Single-residue changes in a nanobody directed against holo-[acyl-carrier-protein] synthase

The site on this Sulfoacidibacillus holo-[acyl-carrier-protein] synthase poses a problem of mixed chemistry. A binder must cover exposed hydrocarbon on a helix and nearby strands while accommodating a glutamine, a glutamate and an arginine, polar groups that are costly to bury without partners.

Target sequence: MVQGVDIVEIARIARLAQRSRFLKRIYTVQELALIEGVNAARRAEILAGRFAAKEAVMKAFGSLLLNFPSNAKRQLAAVDHKARSMGVSFHEIETLSHLSGAPLLRLHGEAEQIARHYKLSRFSVSLSHTREVAIAFVILS

Starting nanobody sequence: QVQLVETGGGLVQPGGSLRLSCTASGFTLSKAYVTWYRQAPGKQRELVAVISKKGNYTNYTDSVRGRFTISRDNTKNMVYLQMNSLKPEDTAVYYCNVGDLDSWGQGTQVTVSS

Residues are numbered sequentially along each chain, without an antibody numbering scheme. All structures here, and all verdicts on whether a change helps or harms binding, come from computation rather than measurement.

Initially, the binder's CDR1, CDR2 and framework meet the target's helical stretch from Val29 to Leu34. CDR2 also hydrogen-bonds to target Glu36, while binder Phe27 and Val98 lie against target Leu99. Each step makes one change to the running best, at first the starting design.

Step 1. Serine is put in place of Asp100, a residue of the binder's CDR3 that only grazes target Leu104 and Arg106. Predicted binding is stronger, and the variant becomes the running best. Ser100 rests against target Leu96, and its backbone hydrogen-bonds to Arg106. A small, neutral residue may settle against these partly nonpolar strands more easily than a carboxylate.

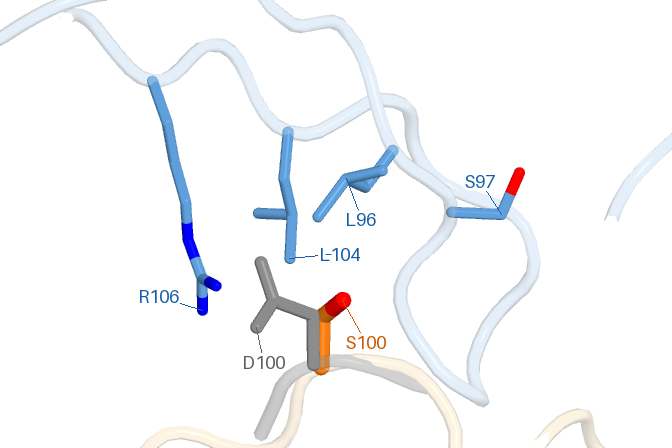
Serine in place of binder Asp100 near target Leu96, Leu104 and Arg106, with the old side chain gray, the new one orange and target residues blue. Here and below, any dashes link polar atoms that lie close in one sampled model; some don't hold up in repeat predictions, and the text doesn't count them.

Step 2. Aspartate is tried in place of Asn59, which extends from CDR2 to target Val29. The variant underperforms in silico and is dropped. Asp59 keeps the same contact and nearly the same shape, so the likely cost is a charge beside a hydrocarbon side chain.

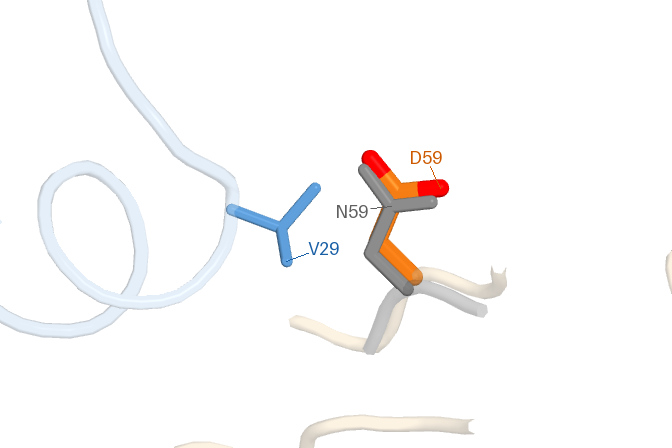
Aspartate in place of binder Asn59, with target Val29.

Step 3. Alanine goes in place of Gly99 in CDR3, which lies at the fringe of target Ser97, His98 and Leu99. The predicted loss is large, and glycine stays. The variant cannot be placed reliably on the target. Such sensitivity to a methyl group suggests either very little room or a backbone conformation that favors glycine.

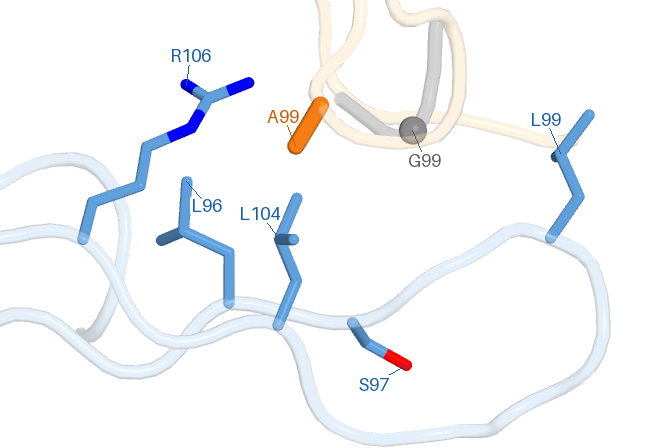
Alanine in place of binder Gly99, with target Leu96, Ser97, Leu99, Leu104 and Arg106.

Step 4. CDR1 receives isoleucine in place of Tyr33, whose side chain lies across target Gln30, Ala33 and Leu34. The variant is predicted to bind far better and becomes the running best. Ile33 touches the same residues, so a compact aliphatic group may simply fit this helix face better than a phenol ring. Binder Ser100 now meets target His98, giving up its Leu96 contact and its bond to Arg106.

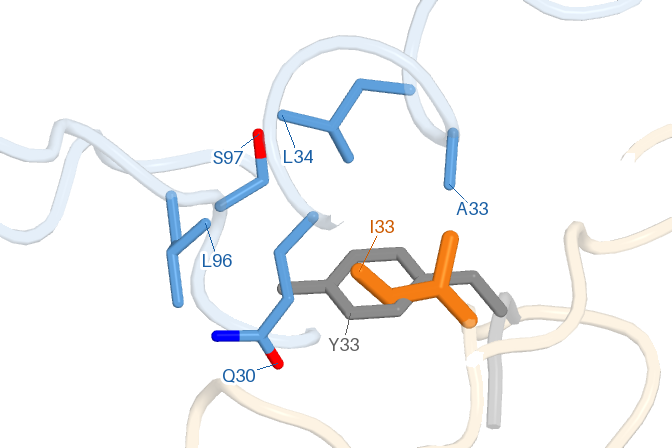
Isoleucine in place of binder Tyr33, with target Gln30, Ala33, Leu34, Leu96 and Ser97.

Step 5. Proline is put in place of Lys54, a CDR2 residue that lies against target Glu36 and hydrogen-bonds to it through the backbone. The change is computed to be unfavorable and is not kept. Pro54 still touches Glu36 but has no amide hydrogen to donate. Binder Ser52 and the backbones of Lys53 and Asn56 also lose their bonds to Glu36, which probably outweighs new contacts from binder Tyr57 to Glu36 and binder Val98 to target Leu99.

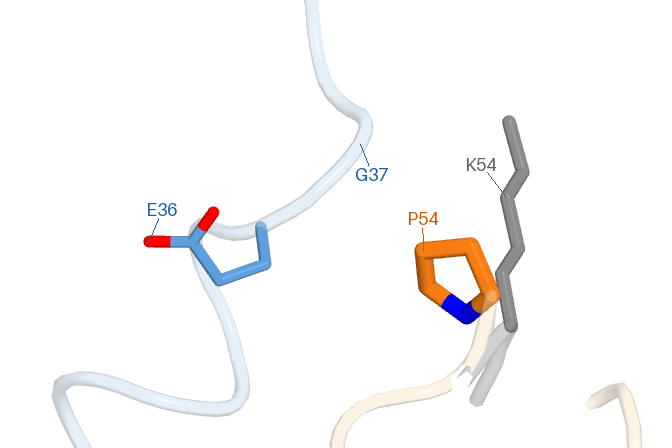
Proline in place of binder Lys54, with target Glu36 and Gly37.

Step 6. Serine is tried in place of the same Lys54, again starting from its contact and backbone bond with target Glu36. The result is a predicted gain, and the variant becomes the running best. The Ser54 hydroxyl hydrogen-bonds to Glu36, and binder Tyr57 gains contact with that residue, although binder Lys53 and Asn56 lose their bonds to it. One plausible reading is that a short, well-placed donor serves the carboxylate better than a flexible lysine.

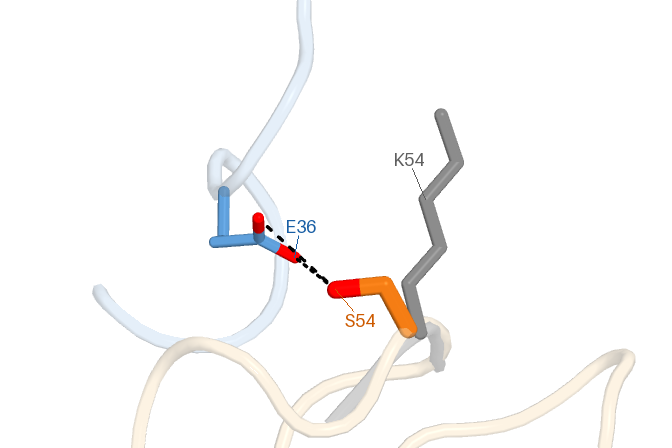
Serine in place of binder Lys54, with target Glu36.

Step 7. Tyrosine returns in place of Ile33, the CDR1 residue covering target Gln30, Ala33 and Leu34. Predicted binding is weaker, so isoleucine is retained. Tyr33 reaches the same residues, but a backbone hydrogen bond from binder Leu101 to target Arg106, present in the running best, disappears. The larger ring may alter how neighboring CDR3 sits.

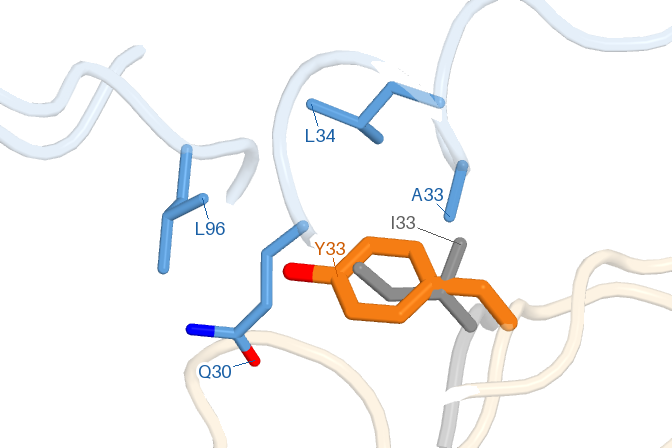
Tyrosine in place of binder Ile33, with target Gln30, Ala33, Leu34 and Leu96.

Step 8. CDR3 receives proline in place of Ser100, which by now only brushes target Leu99, Leu104 and Arg106. The variant underperforms by a wide margin in silico and is discarded. Pro100 contacts target Leu96, Ser97, His98 and Leu104, but binder Leu101 loses its bond to Arg106. At the helix, binder Ile33 parts from target Gln30, and binder Ser52 from target Ala33. The rigid ring seems to gain local contact by displacing the wider interface.

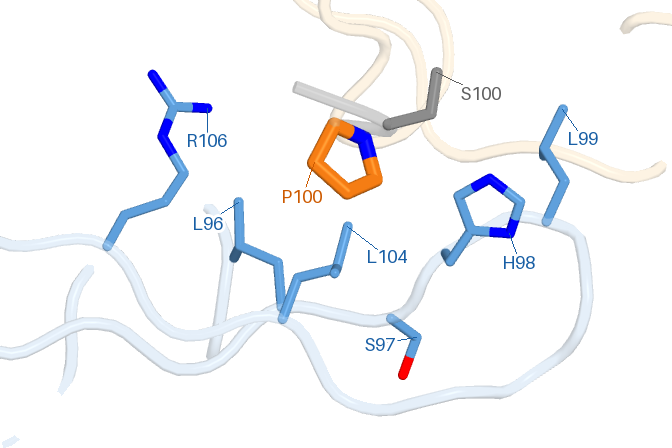
Proline in place of binder Ser100, with target Leu96, Ser97, His98, Leu99, Leu104 and Arg106.

Step 9. Lysine goes in place of Val50, a CDR2 residue seated against target Val29 and Gln30. The change is computed to be strongly unfavorable, and valine stays. No dependable binding arrangement emerges. A long, charged side chain is probably hard to accommodate where valine supplies close nonpolar contact.

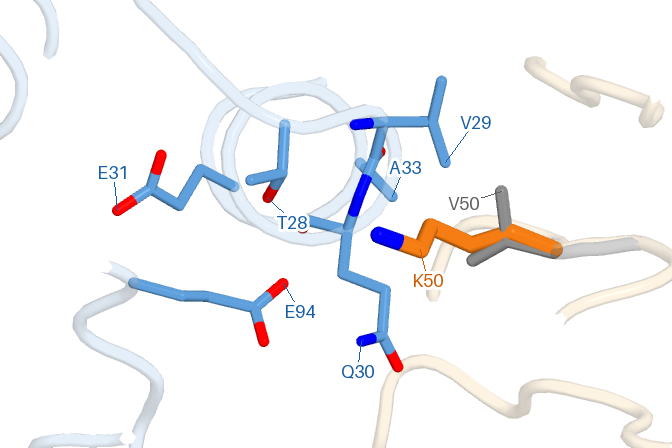
Lysine in place of binder Val50, laid onto the earlier design's pose, with target Thr28, Val29, Gln30, Glu31, Ala33 and Glu94.

Step 10. Arginine is put in place of Tyr57 in CDR2, which spans target Leu32, Ala33 and Glu36. The variant is predicted to bind much worse and is set aside. Its position on the target is uncertain. Although arginine could in principle pair with Glu36, the ring's coverage of Leu32 and Ala33 may matter more.

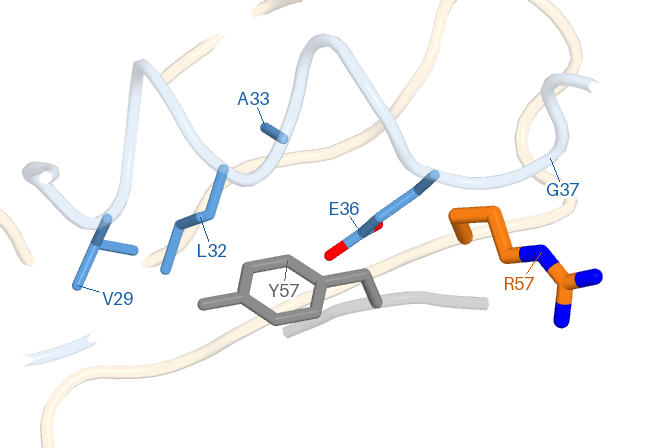
Arginine in place of binder Tyr57, with target Val29, Leu32, Ala33, Glu36 and Gly37.

Step 11. Phenylalanine is tried in place of Thr35, a CDR1 residue that both touches and hydrogen-bonds to target Gln30. A large predicted loss follows, and threonine is kept. The modelled complex is too uncertain to yield contacts. Phenylalanine lacks the hydroxyl, and its bulk probably crowds the glutamine.

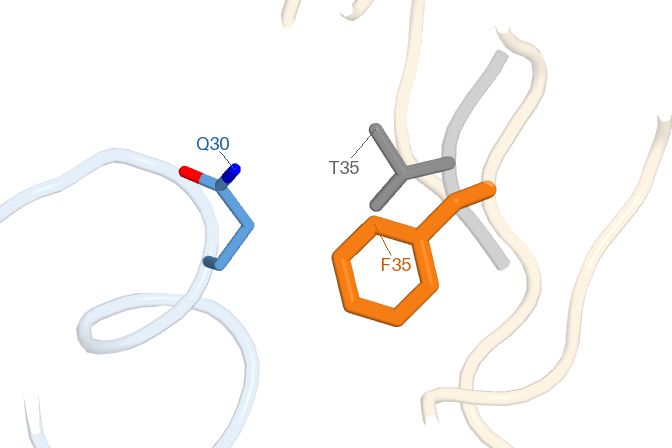
Phenylalanine in place of binder Thr35, with target Gln30.

Step 12. CDR3 receives arginine in place of Gly99, which now makes only slight contact with target Leu96, Leu104 and Arg106. Predicted binding is much weaker, and the running best stands. Arg99 reaches target Leu99, but binder Ile33, Ser52 and Leu101 lose their respective links to target Gln30, Ala33 and Arg106. Making room for the side chain may shift the whole binder.

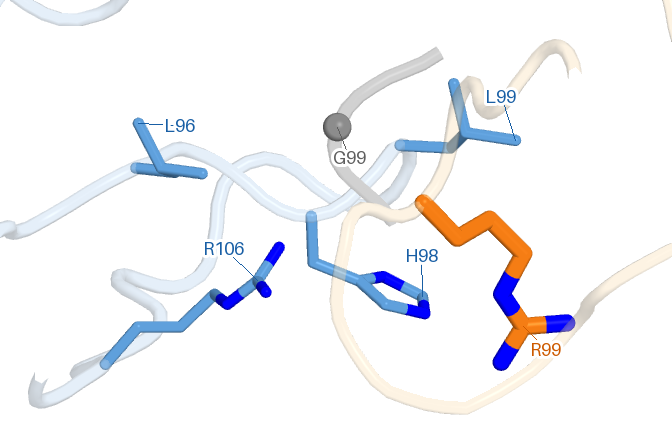
Arginine in place of binder Gly99, with target Leu96, His98, Leu99 and Arg106.

Step 13. Tyrosine goes in place of the same Gly99, at the edge of target Leu96, Leu104 and Arg106. The change is computed to be highly unfavorable and is not carried forward. Tyr99 touches target Gln30 and Leu96 and hydrogen-bonds to the Gln30 backbone, yet the links lost with arginine are lost here too. Since small, charged and aromatic replacements all fare poorly, the position appears to need glycine's size or conformational freedom.

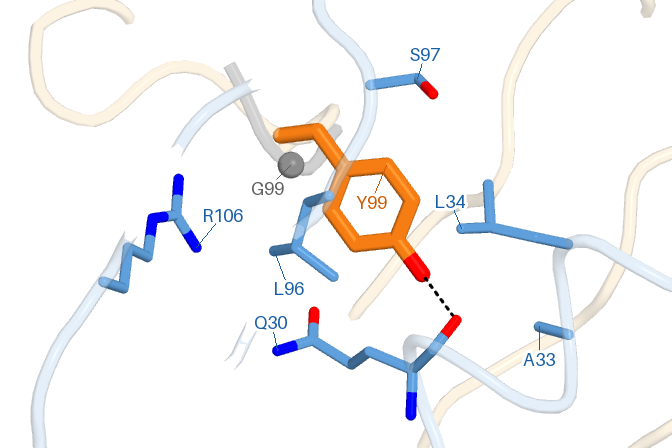
Tyrosine in place of binder Gly99, with target Gln30, Ala33, Leu34, Leu96, Ser97 and Arg106.

Step 14. Arginine is put in place of Ser100, the CDR3 residue in light contact with target Leu99, Leu104 and Arg106. The variant underperforms in silico, and serine remains. Arg100 lies against Leu99, while the bond from binder Leu101 to Arg106 is lost. Bulk, or positive charge near Arg106, may be responsible, consistent with serine also outperforming aspartate and proline.

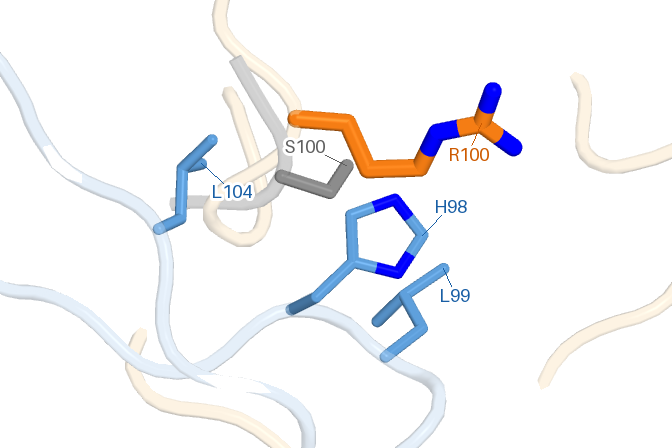
Arginine in place of binder Ser100, with target His98, Leu99 and Leu104.

Step 15. Glutamate is tried in place of Ser54, whose hydroxyl bonds from CDR2 to target Glu36. The variant is predicted to bind far worse and is dropped. Glu54 touches Glu36 and bonds to it through the backbone, and binder Asn56 regains a bond to it. These contacts do not explain the loss, but repulsion between the carboxylates could.

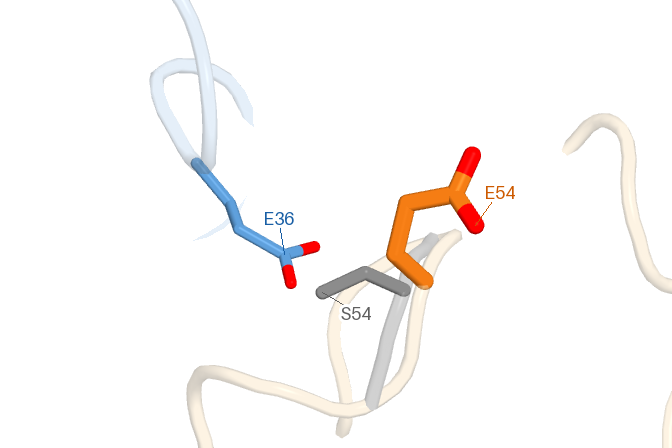
Glutamate in place of binder Ser54, with target Glu36.

Step 16. Aspartate goes in place of Ser52, a CDR2 residue that touches target Ala33 and Glu36 and hydrogen-bonds to the latter. The predicted loss is large, and serine is kept. The computation finds no trustworthy placement for the variant. Exchanging a donor for a negative charge next to Glu36 is the likely cause.

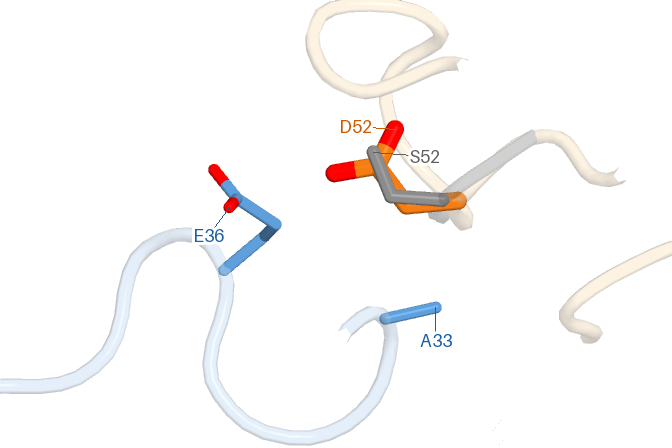
Aspartate in place of binder Ser52, with target Ala33 and Glu36.

The best design overall is that of step 6, carrying isoleucine in place of Tyr33 and serines in place of Lys54 and Asp100. It is predicted to bind far better than the starting design, and its interface is modelled with confidence.

Final nanobody sequence: QVQLVETGGGLVQPGGSLRLSCTASGFTLSKAIVTWYRQAPGKQRELVAVISKSGNYTNYTDSVRGRFTISRDNTKNMVYLQMNSLKPEDTAVYYCNVGSLDSWGQGTQVTVSS

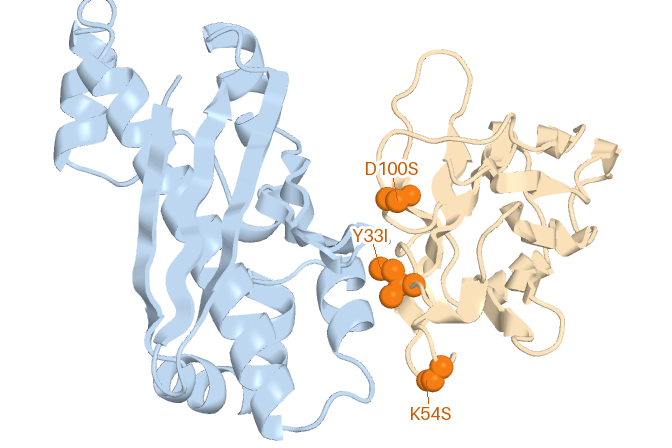
The final complex, with the target pale blue, the binder pale orange and side chains that differ from the start shown as orange spheres.

Along the target's helix, the predictions favor close, uncharged coverage: a compact aliphatic residue at binder position 33, valine at 50, an aromatic ring at 57 and a neutral residue at 59. Target Gln30 takes hydrogen bonds from binder Thr35 and Tyr37, and target Glu36 is best served by small hydroxyl donors at binder positions 52 and 54. Binder Leu47 adds contact with the helix, and Val2, Phe27 and Val98 cover target Leu99, though these residues and Tyr37 remain untested. In CDR3, the predictions favor glycine at 99 and a small, neutral residue at 100, with the Leu101 backbone bonded to target Arg106. They disfavor acidic residues near Glu36, charges against the helix's nonpolar face, bulk at binder position 35, proline at 54 or 100, and side chains that add local contacts at the expense of the existing interface.